# Fitting a nanobody to a cupin surface

How do you grip a surface where greasy side chains, exposed backbone and charged groups sit side by side? Covering the greasy parts releases water, but each polar group buried along the way needs a new partner. That is the problem posed by this site on an (S)-ureidoglycine aminohydrolase cupin domain-containing protein from Actinomycetes.

The target sequence: MTAVHPIPTDARNIAAMTPSAYVTADTLRAGDPKEHEMIHLSSGDEKFTVGSWRAEPYREYIESYPGDEYTRVLEGSVTLTADDGVSHTFGPGDAFTLTKGWRGEYRVDEPLLKQFAIYVP

The starting binder, a 118-residue nanobody: QWQLVESGGGLVQAGGSLRLSCTASGFTLSDYNMGWYRQTAGNEREWVAFISTDGKTEYADSVKGRFTISRDNAKNTVYLQMNSLKPEDTAVYYCAARDPKYRTFEHWGQGTPVTVSS

Predicted structure:
Amino acid sequence: MTAVHPIPTDARNIAAMTPSAYVTADTLRAGDPKEHEMIHLSSGDEKFTVGSWRAEPYREYIESYPGDEYTRVLEGSVTLTADDGVSHTFGPGDAFTLTKGWRGEYRVDEPLLKQFAIYVP
Amino acid sequence: QWQLVESGGGLVQAGGSLRLSCTASGFTLSDYNMGWYRQTAGNEREWVAFISTDGKTEYADSVKGRFTISRDNAKNTVYLQMNSLKPEDTAVYYCAARDPKYRTFEHWGQGTPVTVSS
Repeated sequence: MTAVHPIPTDARNIAAMTPSAYVTADTLRAGDPKEHEMIHLSSGDEKFTVGSWRAEPYREYIESYPGDEYTRVLEGSVTLTADDGVSHTFGPGDAFTLTKGWRGEYRVDEPLLKQFAIYVP
Repeated sequence: QWQLVESGGGLVQAGGSLRLSCTASGFTLSDYNMGWYRQTAGNEREWVAFISTDGKTEYADSVKGRFTISRDNAKNTVYLQMNSLKPEDTAVYYCAARDPKYRTFEHWGQGTPVTVSS
């Protein structure tokens, strides 16, 4: 069935979100992300997801990003550093994409709120 | 084929206890972050409890100290022990599984109703 799904303004409110744990013990390098999420859309075949995600400051090393993702940063910052040492930092109002298979450090220095859309083939 | 099946719901008097079970078939539950949610008529599902693949737990403030989530990997089952039940805990309870590697992967059970009488 088709529908219009507004993204509620309380997606910015941690009390309305649920815990998540995409950062695991084997990928975590520093900090404790205390992740929370709100899922706004999950497609029927489960390959496409739109959500909001919060994390406290932390660092992880990602060996292979799981899908093609669009991200809009709403609060805080995220710094992505590839294996060649090139870094990109994004703050509120910025957007970026990551492609499936991306490898590098994902670092949060200020509490992050992002919205994302990810496709996992 | 994979499934999550909740059981253990029912009618209980206030102050009583229930233990809900959620058993997975077709996949290995220990590979997933697991959660319990509940829903009353006319409202959105409310998160209740969470357990990560490495055993970290978290609870909604409304149930903290009264509810305990746990898992038994040998039985491919996650539990919700509900103590000191209140009429406000009346809801349909759902378990859900999320793959920590794939943000898109999520599975829900069909739900088990719990009624707490005053």

All structures and outcomes here are computed, not measured. Numbering runs sequentially along each chain, with no antibody scheme. Each mutant is built from and compared with the baseline, the best design so far.

## The CDR2 and CDR3 binding loops

What happens to affinity with D to L at position 99 and T to I at position 104? Predicted affinity falls sharply. In CDR3, the binder's D99 only grazes target Y22, but T104 hydrogen-bonds to the backbone of target E46 and rests against K47, F48 and V120. The mutant has no reliable pose, and neither change can be blamed alone.

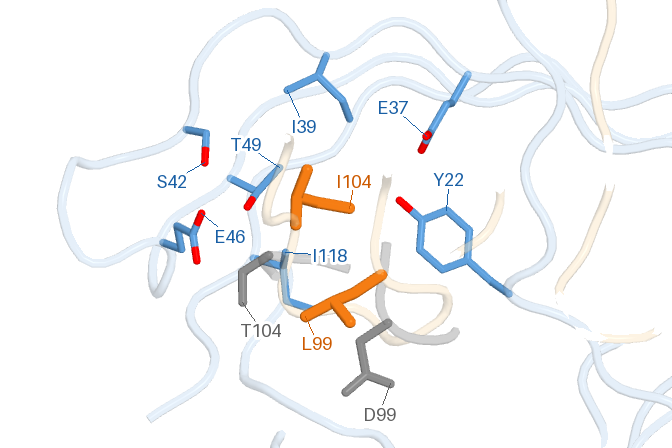
D to L at position 99 and T to I at position 104 near target Y22, E46 and I118, with old side chains gray, new ones orange and target residues blue. Each close-up shows one of several predicted models, with close polar atoms joined by dashes; the text follows the consensus of the predictions, so the two can differ.

Do S to T at position 52 and E to R at position 58 affect binding? They seem to: modelled binding weakens. In CDR2, S52 brushes target A21, while E58 lies against target P19 and H36 and hydrogen-bonds to the histidine. Reversing the charge may upset this arrangement, though the mutant's placement is too uncertain to tell.

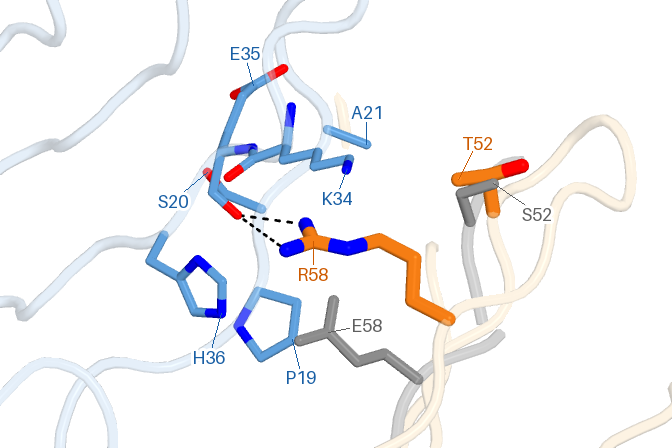
S to T at position 52 and E to R at position 58, with target P19, A21 and H36.

Does R to P at position 103 damage binding? It does; predicted binding suffers. The arginine leans on target Y22 and I118, despite the like charge of target K114 nearby. Proline restricts the backbone, which this version of CDR3 may accommodate poorly, but no trustworthy pose confirms that.

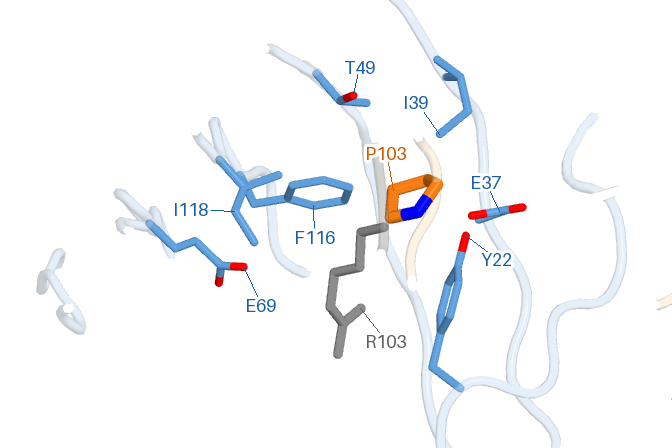
R to P at position 103, with target Y22, F116 and I118.

Which binds more tightly, the baseline or a mutant with only T to I at position 104? The baseline is predicted to. Isoleucine keeps threonine's branching but adds bulk and has no hydroxyl to offer the backbone of target E46. Losing that hydrogen bond is a plausible cause, although the mutant cannot be placed reliably.

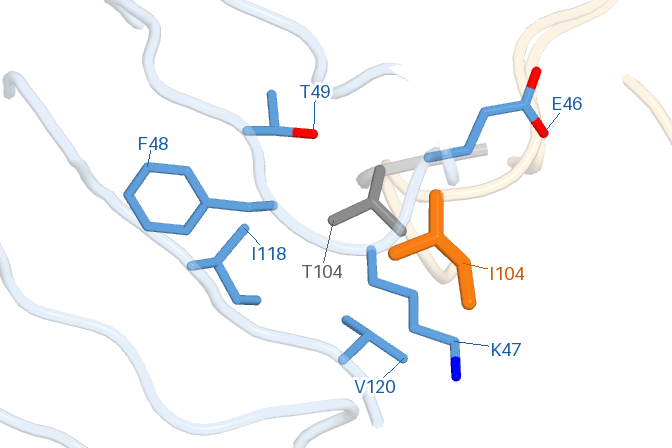
T to I at position 104, laid onto the baseline pose beside target E46, F48 and V120.

## Around target T24 and E37

What happens with T to V at position 53 and F to K at position 105? Computed affinity rises, and this mutant becomes the baseline. The binder's V53 meets target T24, where threonine had no steady contact, while position 105 still only skims target E46. The binder's R98 and P100 also settle against target Y22 and T24, respectively. Better nonpolar packing or a positive charge near an acid could each contribute.

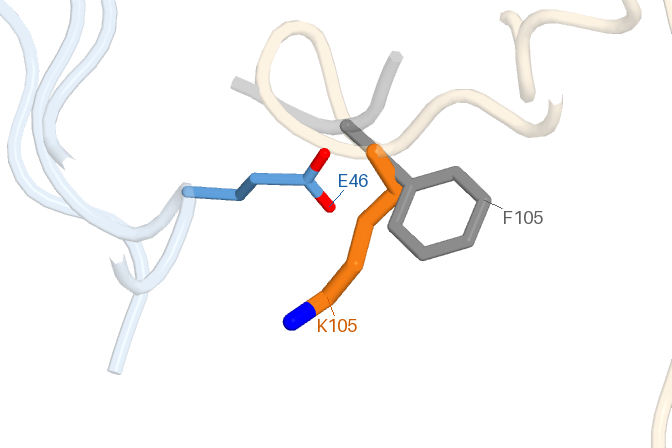
F to K at position 105, beside target E46.

Does R to K at position 98 affect binding? It seems to: predicted binding improves, and the lysine is kept. The salt bridge to target E37 survives, while contact with target Y22 goes. A smaller charged group may fit more easily, but the contacts alone don't explain the gain.

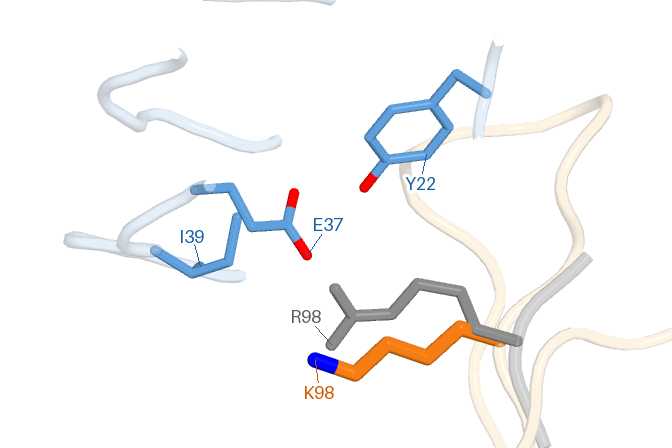
R to K at position 98, with target Y22, E37 and I39.

## Around target P19 and H36

Does F to D at position 50 damage binding? It does, severely, in the prediction. The binder's ring covers target P19, S20 and A21, and the mutant finds no convincing pose. A short, charged side chain probably covers too little and is costly to bury.

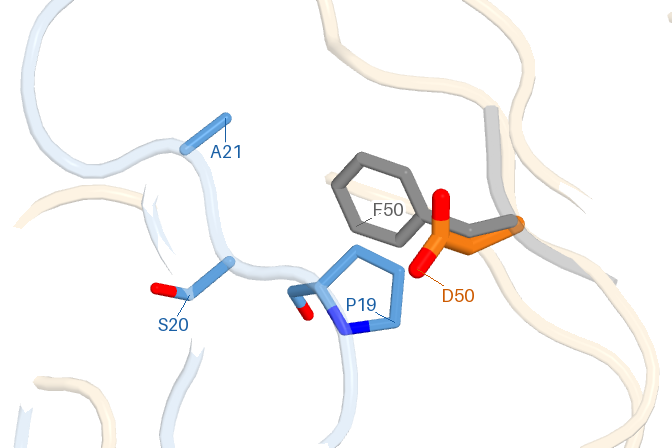
F to D at position 50, laid onto the baseline pose beside target P19, S20 and A21.

Which holds tighter, the baseline or the mutant with E to H at position 58? The baseline, by a wide predicted margin. Histidine still touches target P19 but loses both packing and the hydrogen bond with target H36, suggesting that this link matters.

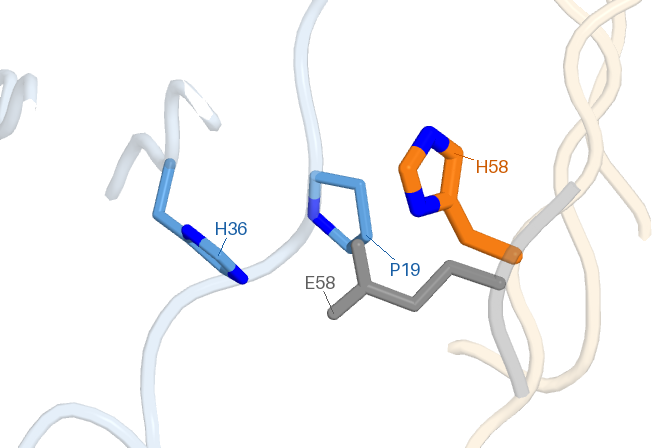
E to H at position 58, with target P19 and H36.

What happens when F to W at position 50, K to T at position 56, P to Y at position 100 and R to I at position 103 arrive together? Expected affinity drops steeply, and no dependable pose emerges. Threonine cannot reproduce the binder's salt bridge from K56 to target D32, and the larger rings may crowd the target around A21 and Y22. The individual effects can't be separated.

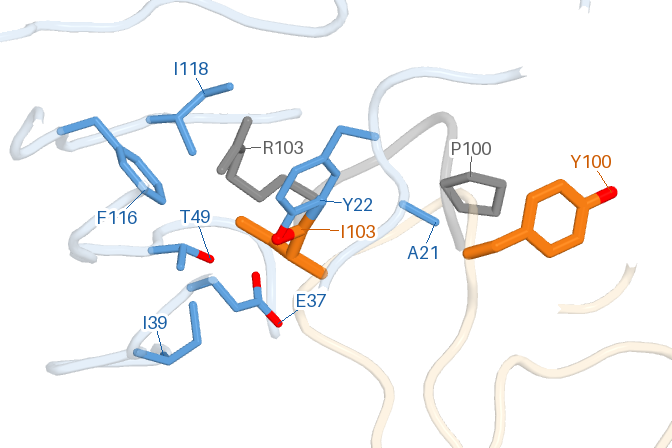
P to Y at position 100 and R to I at position 103, near target A21, Y22 and I118.

Does E to R at position 58 affect binding on its own? It seems to: computed binding weakens. Arginine keeps a hydrogen bond to target H36 and adds others to the backbone of K34 and E35, but no longer packs against P19 or H36. Elsewhere the binder gains contact with target T18 and T49, while its D54 and T104 lose packing on target A25 and V120. The longer side chain may shift the whole fit.

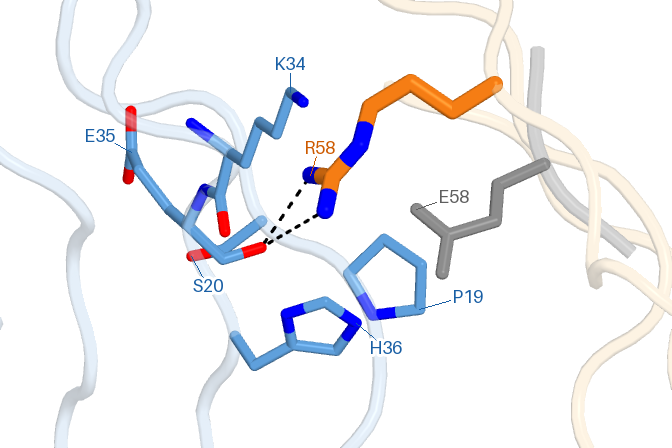
E to R at position 58, with target P19, K34, E35 and H36.

## Around target Y22

Does R to P at position 103 damage binding on the present baseline? It doesn't; predicted binding improves, and proline is carried forward. It sits against target Y22 and I118 and removes the positive charge near target K114. The binder's Y102 and T104 also gain packing on target P66 and E46. The same change hurt earlier, so its value evidently depends on the intervening changes at positions 53, 98 and 105.

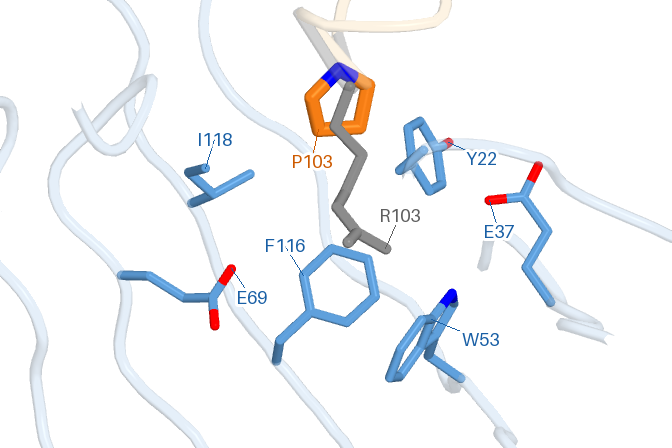
R to P at position 103, with target Y22, E37 and I118.

Which binds more tightly, the baseline or a mutant with F to V at position 50 and P to V at position 103? The baseline is strongly favored in the model. The binder's V50 reaches only target P19, leaving S20 and A21, and V103 trades target I118 for T49. The binder's E58 also loses its hydrogen bond to target H36, so the damage may be spread across both loops.

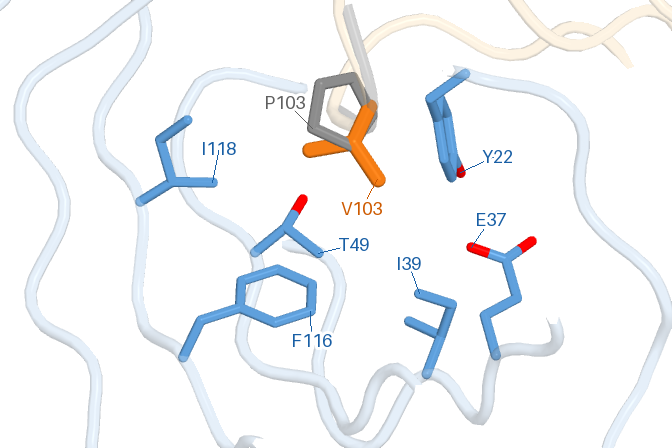
P to V at position 103, with target Y22, T49 and I118.

What happens with D to A at position 99? Predicted affinity holds roughly steady, and the baseline stays. Either residue merely grazes target Y22. Elsewhere, hydrogen bonds to target A21 and E46 give way to ones with M17 and T49, perhaps an even trade.

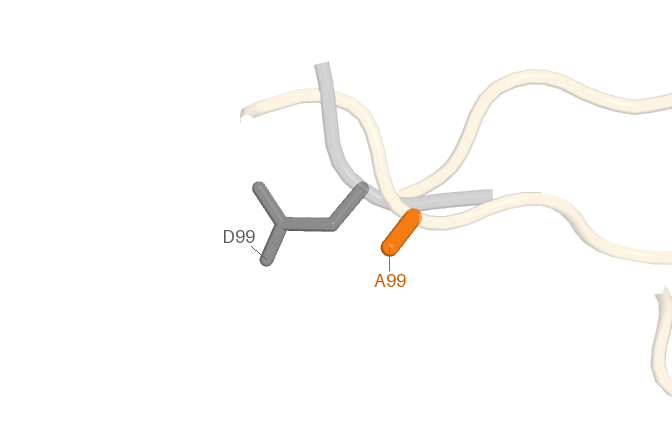
D to A at position 99, with no target residue close enough to draw.

Do V to T at position 53, E to L at position 58, P to E at position 103 and K to R at position 105 affect binding? They seem to: modelled binding weakens greatly, and the pose becomes uncertain. Leucine's side chain cannot hydrogen-bond to target H36, and glutamate brings charge to where proline met target Y22 and I118. Both are suspects, but neither is isolated.

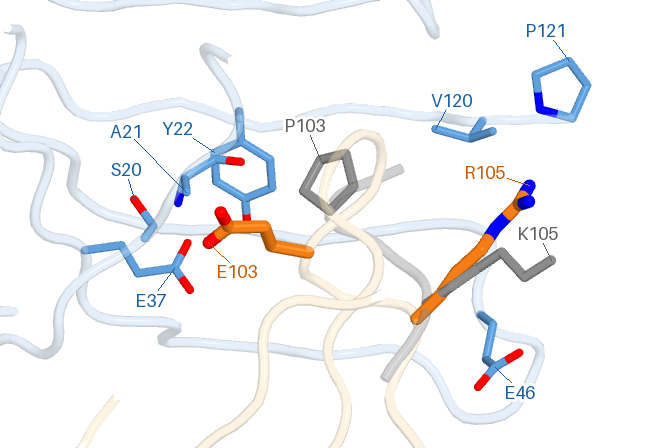
P to E at position 103 and K to R at position 105, laid onto the baseline pose near target Y22, E46 and V120.

## Around target E46, P66 and V120

Does Y to D at position 102 damage binding? It doesn't; computed binding improves, giving a new baseline. Aspartate keeps contact with target V120 but gives up P66. The binder's V53 presses closer to target T24, while T104 loses packing on target E46. The ring appears dispensable, though these contacts don't clearly account for the improvement.

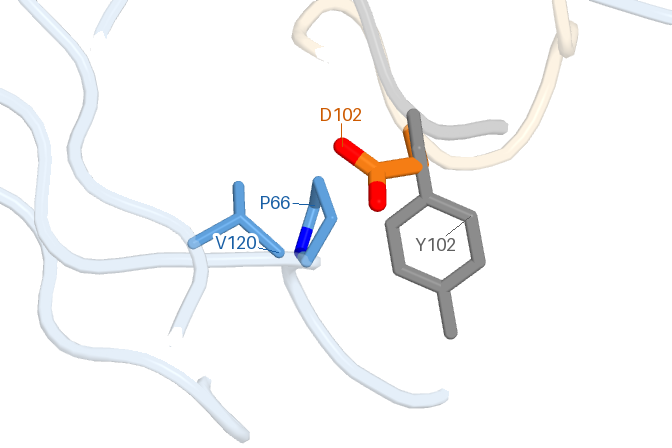
Y to D at position 102, with target P66 and V120.

Which binds more tightly, the baseline or a mutant with S to R at position 30, D to N at position 99, D to E at position 102 and E to Q at position 106? The mutant is predicted to, and all four changes are kept. Only Q106 makes steady contact, through a backbone hydrogen bond to target E46; removing a negative charge beside that acid may help. The binder's K98 and P100 also close on target Y22, with K98 adding a hydrogen bond, while P103 leaves target I118. The credit belongs to the group.

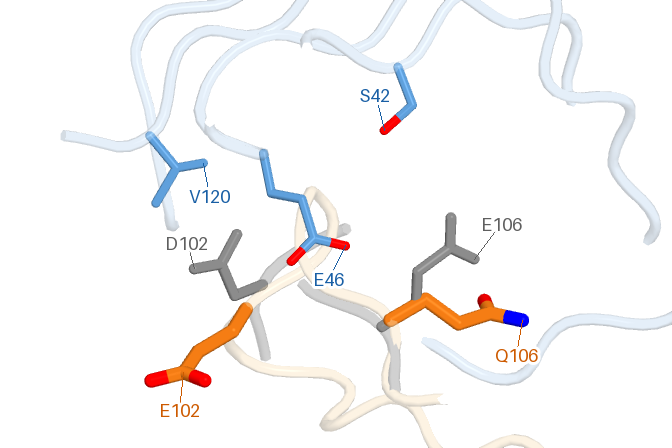
D to E at position 102 and E to Q at position 106, with target S42, E46 and V120.

What happens with S to D at position 52, K to I at position 56, P to G at position 100 and T to S at position 104? Predicted affinity plunges, with no credible pose. Isoleucine cannot form the salt bridge to target D32, glycine lacks the ring that meets target Y22 and T24, and serine offers less surface to target F48 and V120. Any of these could contribute, as could the new charge near target A21.

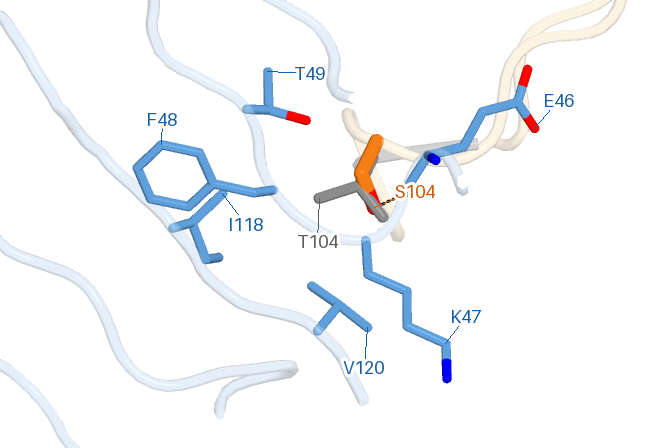
T to S at position 104, with target E46, F48 and V120.

Does P to Y at position 103 affect binding? It seems to: modelled binding weakens. Tyrosine keeps contact with target Y22 and P66 and swaps V120 for I118. However, the binder's T104 pulls away from target K47 and F48, and K105 loses a hydrogen bond to the backbone of target E46. The large ring probably displaces its neighbors.

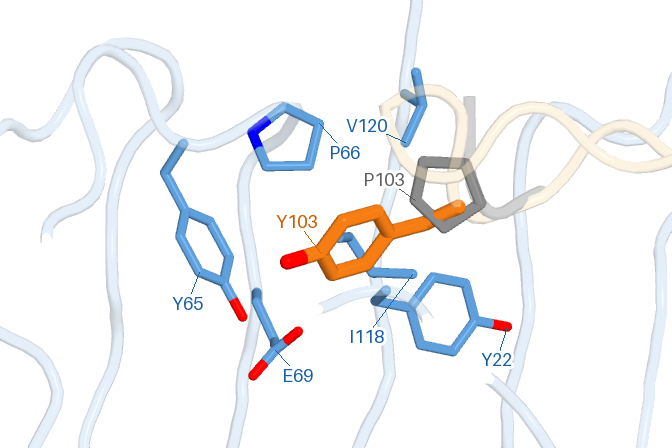
P to Y at position 103, with target Y22, P66, I118 and V120.

## The whole interface

The best design carries R30, V53, K98, N99, E102, P103, K105 and Q106 in place of the starting residues. It is predicted to bind far better than the start, with a confidently modelled interface.

Its sequence: QWQLVESGGGLVQAGGSLRLSCTASGFTLRDYNMGWYRQTAGNEREWVAFISVDGKTEYADSVKGRFTISRDNAKNTVYLQMNSLKPEDTAVYYCAAKNPKEPTKQHWGQGTPVTVSS

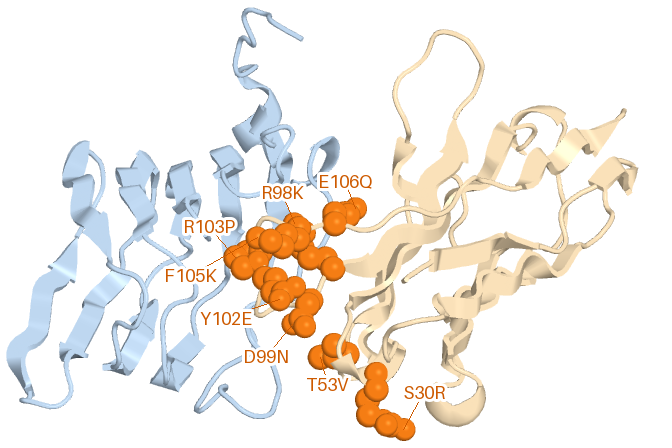
The final complex, with the target pale blue, the binder pale orange and side chains that differ from the start as orange spheres.

In CDR2, the predictions favor phenylalanine at position 50 to cover target P19 through A21, and glutamate at 58 to pack against P19 and hydrogen-bond to H36. Valine at 53 against target T24 and lysine at 56 opposite target D32 look useful, though neither is tested alone.

In CDR3, they favor lysine at 98 for target E37 and Y22, a compact proline at 103 once the surrounding sequence suits it, and threonine at 104, which combines packing with a hydrogen bond to target E46. The binder's K105 and Q106 add hydrogen bonds to that same residue. Position 99 needs no acid, and 102 needs no ring.

The predictions argue against small or acidic residues at 50, histidine or arginine at 58, tyrosine at 103 and isoleucine at 104. They also favor judging each change by its effect on the whole interface, since a new contact in one place can cost an established one elsewhere.